# Tuning a minibinder against an ancillary SecYEG translocon subunit

The target is the ancillary SecYEG translocon subunit from a Coxiellaceae bacterium.

Target sequence: MIDDLSDKEQIELFKKWWKQYGWSLLIAILVGLSLGYGWRYWHQSQNNLNVQASELYMQLASLEKPTNKQGQSLMAKLDKKYQATPYPSFAHLLLAKSAVDNNQLSDALTQLTWVQDYGRVDAFQTLAALRKARVLLAMKDYEKAHALLSTIKGKVYKGQVAMIQGDIYQAEGNIDQARKAYQSAQQALNDLGATDPLLAMKLAQLGQAHTHSDDA

Starting binder: MSEIKEELKALIKKAKEKKSSLSPEEKEELKSQIISLREKIKKEFNLSEEQANLAQILLIKLIKKAEDQEVPGIAKYIKEVIKIIIFLKFN

This is the structural model for those sequences.
Amino acid sequence: MIDDLSDKEQIELFKKWWKQYGWSLLIAILVGLSLGYGWRYWHQSQNNLNVQASELYMQLASLEKPTNKQGQSLMAKLDKKYQATPYPSFAHLLLAKSAVDNNQLSDALTQLTWVQDYGRVDAFQTLAALRKARVLLAMKDYEKAHALLSTIKGKVYKGQVAMIQGDIYQAEGNIDQARKAYQSAQQALNDLGATDPLLAMKLAQLGQAHTHSDDA
Amino acid sequence: MSEIKEELKALIKKAKEKKSSLSPEEKEELKSQIISLREKIKKEFNLSEEQANLAQILLIKLIKKAEDQEVPGIAKYIKEVIKIIIFLKFN
């Protein structure tokens, strides 16, 4: 009951409690606000990095020849300062495409290997591996192309992998294996509800060639 | 762009609401919605069929990630998909 303790004693007990725990509560609130503000500042800093990296990437992409000294400088800056953004991967993929367009296939492999090894997003690493297999095919390095494709995991990639396997088998002259690979690619695309007119054309051409061979 | 973004938001929200196994009918509906979105992306960005197939793979992975994880930021996923689609368009 209030009659057991005087009003002054209750007030003094509250003041003592507040002095003992009140500062701890205020400090906890300030610490929480500082962590929240720090987290917000961190997000703001990441957005600024993305804007800066995107500007450097757009400058690189606008170059007629991104392998020149200006492009090399932009790429070095992206790699050194902006690794937390996806733009180094975009830049290396762009340089790989430019290298292929200029028939510099060894340079293309170097750029794609960077994305495969240092790409921060699994999808970019897999995209780089798929493109690397096509470059190895263009170099006629069929053994390495097959080996690389065998490392690509994931049911959703089955159609893309099988398509490239078919292209490799066809280039090797292994027509039966090419047909089986293209059929597997078609089935994988059908499972996704997708189509590919080029794949359908390749299957028809191999079927025509096989049928004509049988006639002979 | 705005139509694709809204449709993607709706698809991600639906995937997050269905954390348990989907019925065969629900899986077919989800597959159809993914294909519809893929075709809109292909048309909007004038993608080749190969590019559209890669975009579809990315959509499938995004939706599966949303189903398997409680992801607080749908907008972050949408931004990542858009960045990848733009990249596919120009590379």

Every structure and outcome here is computed, and none is measured.

## Helix 4 and the binder's tail

The predicted outcome of Phe87→Gln + Asn91→Arg in the binder is a loss of binding. Phe87, on helix 4, rests against target Phe90, Leu93 and Leu127, while the backbone of terminal Asn91 hydrogen-bonds to target Arg131. The variant cannot be placed reliably, perhaps because polar side chains suit this oily patch poorly.

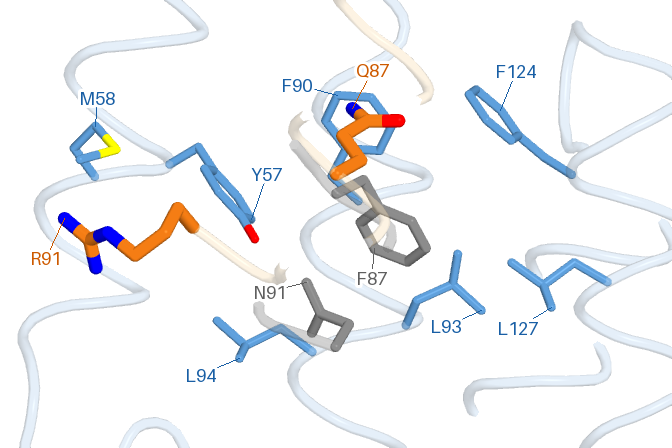
Phe87→Gln + Asn91→Arg overlaid on the earlier pose near target Phe90, Leu93 and Leu127, with old side chains gray, new ones orange and target residues blue. Only one of the repeated predictions is pictured each time, with dashes for its possible hydrogen bonds; the text goes by what most predictions agree on, which may be fewer bonds.

## Helices 2 and 3 along the target's loop

Following Arg38→Tyr + Glu50→Trp, the complex shows impaired predicted binding. Arg38 on helix 2 grazes target Ala194 and Thr195, and Glu50 on helix 3 grazes target Arg134 and Gln160. Trading these charges for bulky rings leaves no dependable pose, which such light contacts do little to explain.

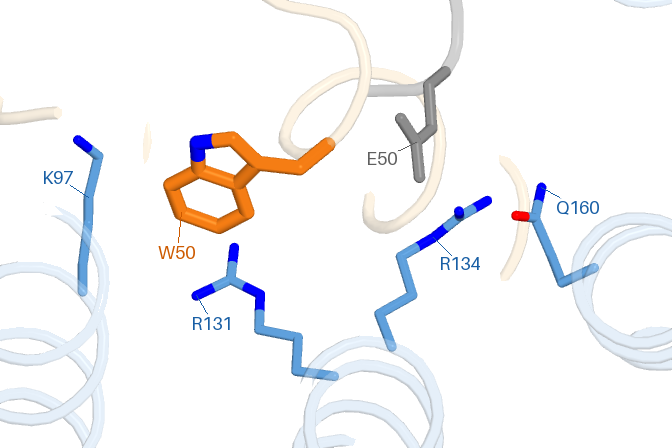
Glu50→Trp overlaid on the earlier pose near target Arg131, Arg134 and Gln160.

The Lys31→Leu + Ile35→Trp variant is predicted to perform worse than the running best. On helix 2, Lys31 hydrogen-bonds to the backbone of target Asp191 and leans on Leu192, while Ile35 meets target Gly193. Leucine has no side-chain donor and tryptophan may crowd the loop, either of which could explain why the docking becomes uncertain.

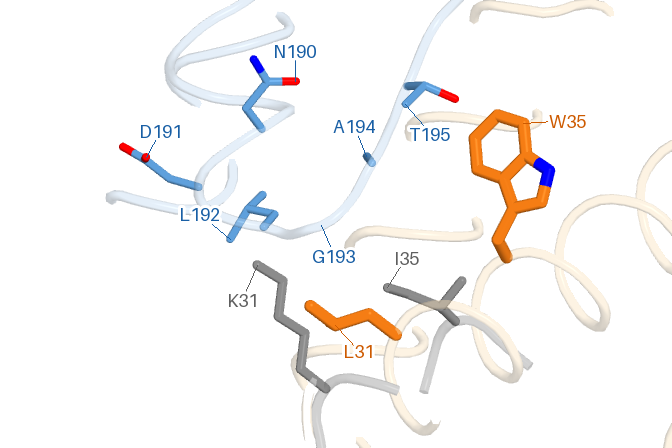
Lys31→Leu + Ile35→Trp beside target Asp191, Leu192 and Gly193.

The modelled outcome of Glu50→Leu + Gln56→Glu + Ile60→Gln, all on helix 3, is weaker binding. Gln56 hydrogen-bonds to the backbone of target Leu192, and Ile60 sits against target Val156 and Leu192. No convincing pose emerges. Besides losing Glu50's charge, the variant gives up a hydrogen-bond donor and puts a polar group on a hydrophobic surface.

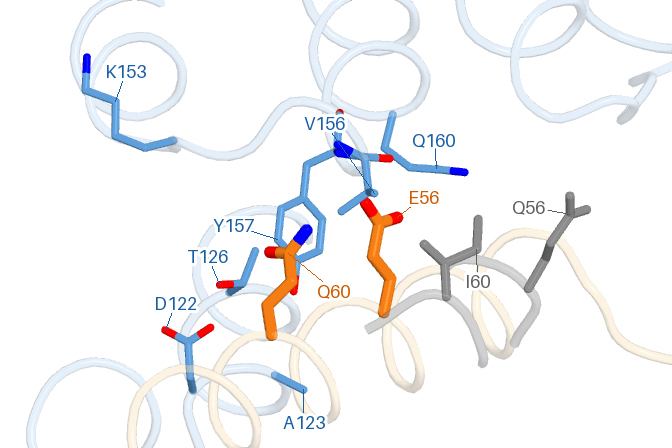
Gln56→Glu + Ile60→Gln overlaid on the earlier pose near target Val156, Tyr157 and Gln160.

After Glu50→Leu + Asn53→Asp, computed binding is impaired, with no trustworthy pose. Asn53 on helix 3 brushes target Gln160, Leu189 and the loop from Ala194 to Asp196. An aspartate here might repel target Asp196, although the loss of Glu50 could matter as much.

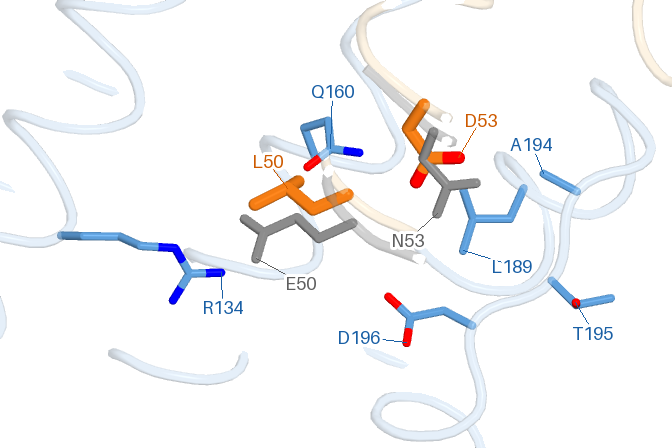
Asn53→Asp + Glu50→Leu overlaid on the earlier pose near target Arg134, Gln160 and Asp196.

## The hydrophobic face and its edges

The Ile57→Leu + Ile60→Val + Phe87→Arg variant is expected to bind less well than the running best. Ile57 on helix 3 covers target Val156 and Tyr157, close to Ile60. Those two swaps are conservative, so the charge at binder position 87 is the likeliest, though unproven, reason that no clear pose forms.

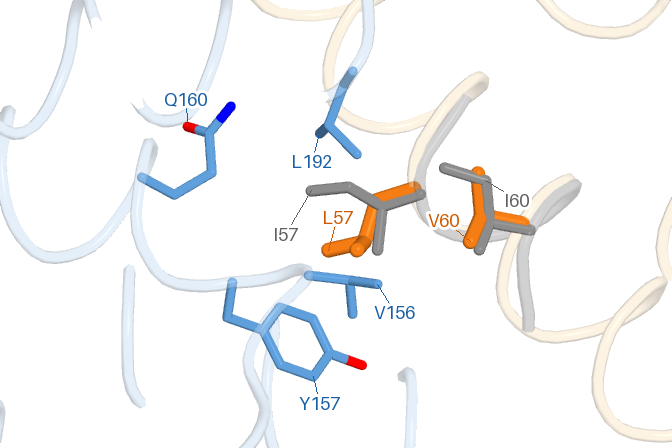
Ile57→Leu + Ile60→Val overlaid on the earlier pose near target Val156, Tyr157 and Leu192.

The outcome of Glu49→Lys + Leu58→Met is a predicted loss of binding. On helix 3, Glu49 lies against target Pro197, and Leu58 just reaches target Ala123. The variant has no reliable placement, and the old contacts do not reveal why.

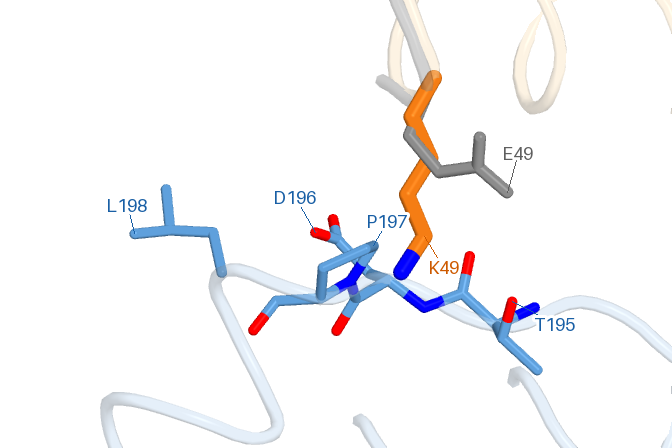
Glu49→Lys overlaid on the earlier pose near target Asp196, Pro197 and Leu198.

Following Phe87→Leu + Asn91→Ile, the complex shows improved predicted binding. Leu87 keeps the contact with target Phe90, and Ile91 takes over target Leu93, which Phe87 used to cover. Two aliphatic side chains seem to share this patch well, where the polar replacements tried earlier may not. Both swaps enter the running best.

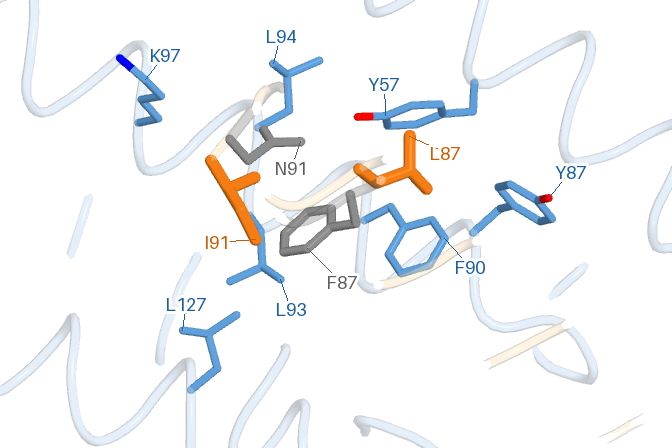
Phe87→Leu + Asn91→Ile near target Phe90, Leu93 and Leu127.

The Ile35→Val + Ile91→Tyr variant performs on par with the running best in the prediction. Val35 still meets target Gly193. Tyr91 leaves target Leu93 for Leu130 and Arg131, and the binder's Phe90 picks up target Tyr57. This looks like an even trade, and neither swap is kept.

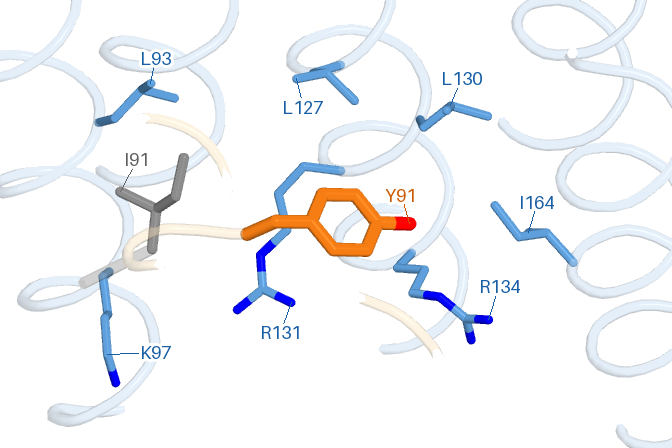
Ile91→Tyr near target Leu93, Leu130 and Arg131.

The computed outcome of Glu49→His + Gln56→His + Ile60→Val is a drop in binding. In the running best, Glu49 touches target Asp196 and Pro197, Gln56 bonds to the backbone of target Leu192, and Ile60 skims target Val156 and Leu192. Histidine may not reproduce glutamine's reach, but without a credible pose the cause stays open.

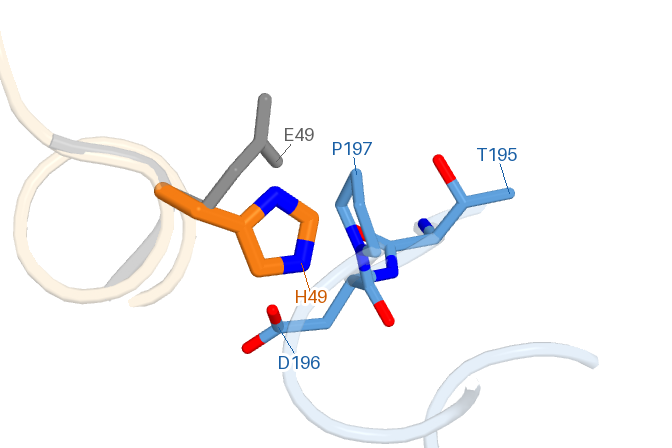
Glu49→His overlaid on the earlier pose near target Thr195, Asp196 and Pro197.

## Around the target's Phe124 and Leu127

With Leu54→Phe + Ile84→Tyr, the complex shows greatly improved predicted binding. On helix 3, Leu54 touches only target Leu127, whereas Phe54 also reaches Ala123 and Phe124. On helix 4, Tyr84 keeps Ile84's contact with target Phe124 and adds Pro86, Phe90 and Val121. The larger rings probably fill space left around Phe124, though their shares cannot be separated.

Helix 2 adjusts too: Lys31 trades target Asp191 and Leu192 for Gly193, while Ile35 and Arg38 settle on target Thr195. Both swaps are carried forward.

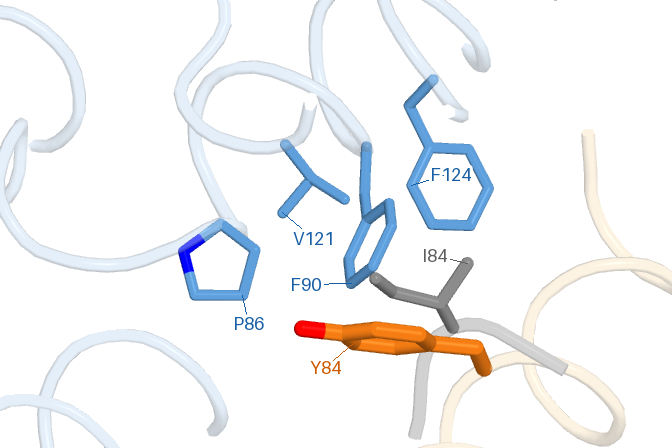
Ile84→Tyr among target Pro86, Phe90, Val121 and Phe124.

The Gln51→Leu + Gln56→Phe variant is predicted to fare far worse than the running best. On helix 3, Gln51 has no steady contact, and Leu51 only grazes target Leu127 and Arg131. Gln56 by now touches target Ala194 and hydrogen-bonds to the backbone of Thr195. Phe56 cannot make that bond and lies on target Leu192 instead.

The pose shifts, and binder Lys31, Arg38 and Asn53 lose contacts, despite new ones from Ile60 and Leu88. Gln56 may be what holds the binder in register with the loop.

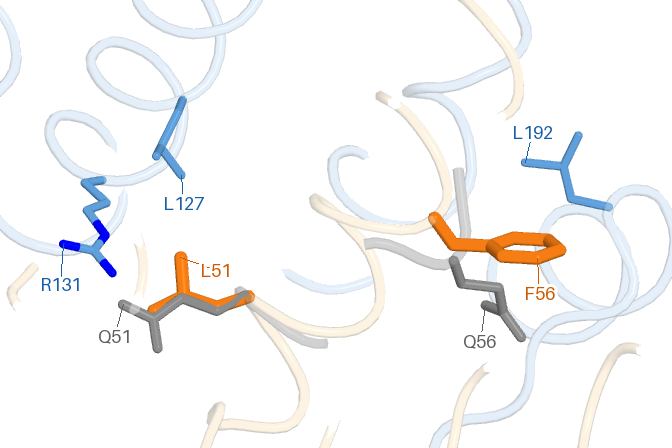
Gln56→Phe + Gln51→Leu near target Leu127, Arg131 and Leu192, with the old binder overlaid on the new pose.

## The loop rim and the target's Val156

The predicted outcome of Ile35→Val + Gln51→Leu + Val81→Phe is a gain in binding. Val35 moves from target Thr195 to Gly193, Leu51 again grazes target Leu127 and Arg131, and position 81 on helix 4 has no steady contact before or after. Binder Lys31 and Gln56 regain their original backbone hydrogen bonds, while Arg38 and Asn53 lose contacts.

These exchanges do not clearly explain the gain, but all three swaps are kept. Leu51 being tolerated here points to Phe56 as the previous variant's problem.

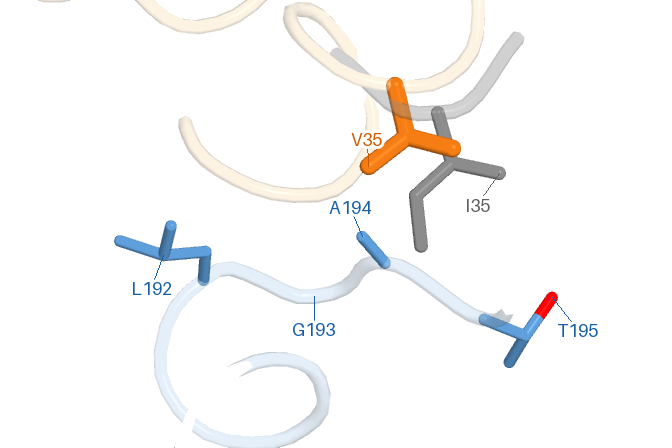
Ile35→Val beside target Gly193 and Thr195.

Following Lys16→Arg + Lys61→Leu, modelled binding improves. Position 16 on helix 1 has no lasting target contact with either side chain. On helix 3, Lys61 lies against target Ala123 and Tyr157, while Leu61 turns to Val156, plausibly a good partner for an uncharged side chain.

Binder Asn53 recovers target Gln160 and its hydrogen bond to Asp196, Val35 shifts to target Thr195, and Lys31 lets go of target Asp191 and Leu192. Both swaps join the running best.

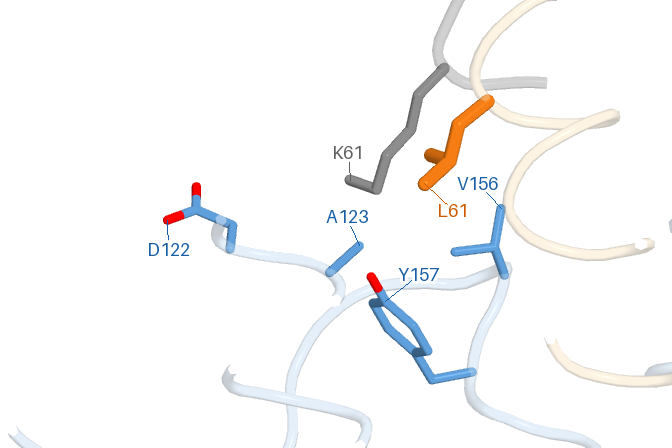
Lys61→Leu near target Ala123, Val156 and Tyr157.

The Lys31→Thr + Ile57→Phe + Leu88→Ile variant is expected to perform far worse than the running best. Thr31 still touches target Gly193, Ile88 on helix 4 still touches target Phe124, and Phe57 adds target Ala123 to Val156 and Tyr157. However, binder Asn53 loses target Gln160 and binder Tyr84 loses target Val121. The ring may wedge the surfaces apart, but these small changes hardly account for so large a drop.

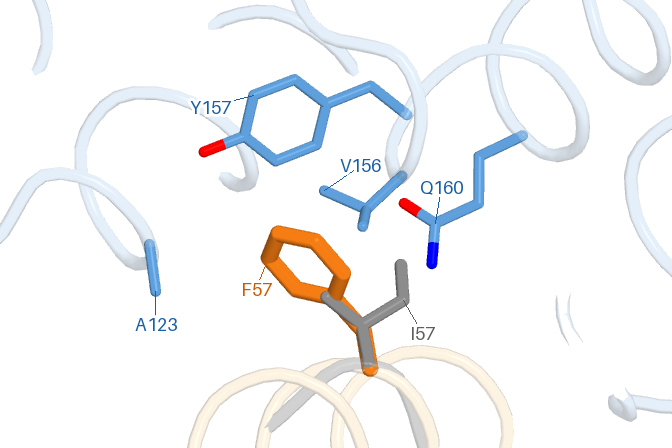
Ile57→Phe near target Ala123, Val156 and Tyr157, with the old binder overlaid on the new pose.

## The whole interface

The best design overall is the variant that adds Lys16→Arg + Lys61→Leu. It has a confidently modelled interface and is predicted to bind far better than the start.

Final binder: MSEIKEELKALIKKAREKKSSLSPEEKEELKSQIVSLREKIKKEFNLSEELANFAQILLILLIKKAEDQEVPGIAKYIKEFIKYIILLKFI

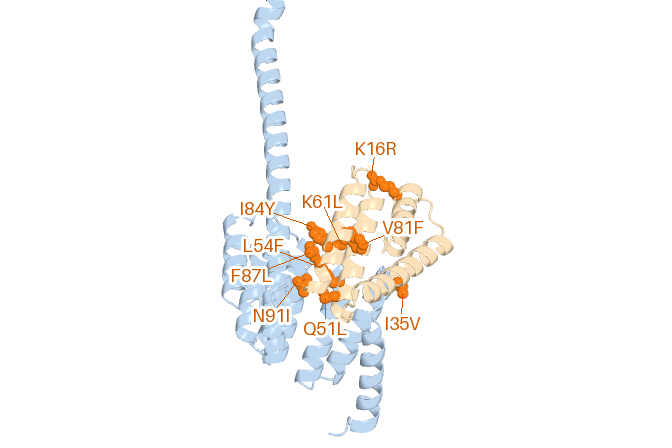
The final complex, with the target pale blue, the binder pale orange and side chains that differ from the start as orange spheres.

The predictions favor broad hydrophobic coverage. Aromatic rings at binder positions 54 and 84, together with Leu88, surround target Phe124. Binder Leu87 and Ile91 cover target Phe90, Leu93 and Leu94, and the binder's own Phe90 rests on target Tyr57, Met58 and Ala61. Aliphatic side chains at binder positions 57, 60 and 61 suit target Val156, Tyr157 and Leu192.

At the edge, the models favor polar partners: binder Gln56 for the target's loop backbone, Asn53 for target Asp196, and Glu50 for a salt bridge with target Arg131. They disfavor variants with polar or charged residues at binder position 87, bulky rings at 35, 56 or 57, or replacements for Glu49 and Glu50. Since every swap came with others, these are leads rather than isolated effects.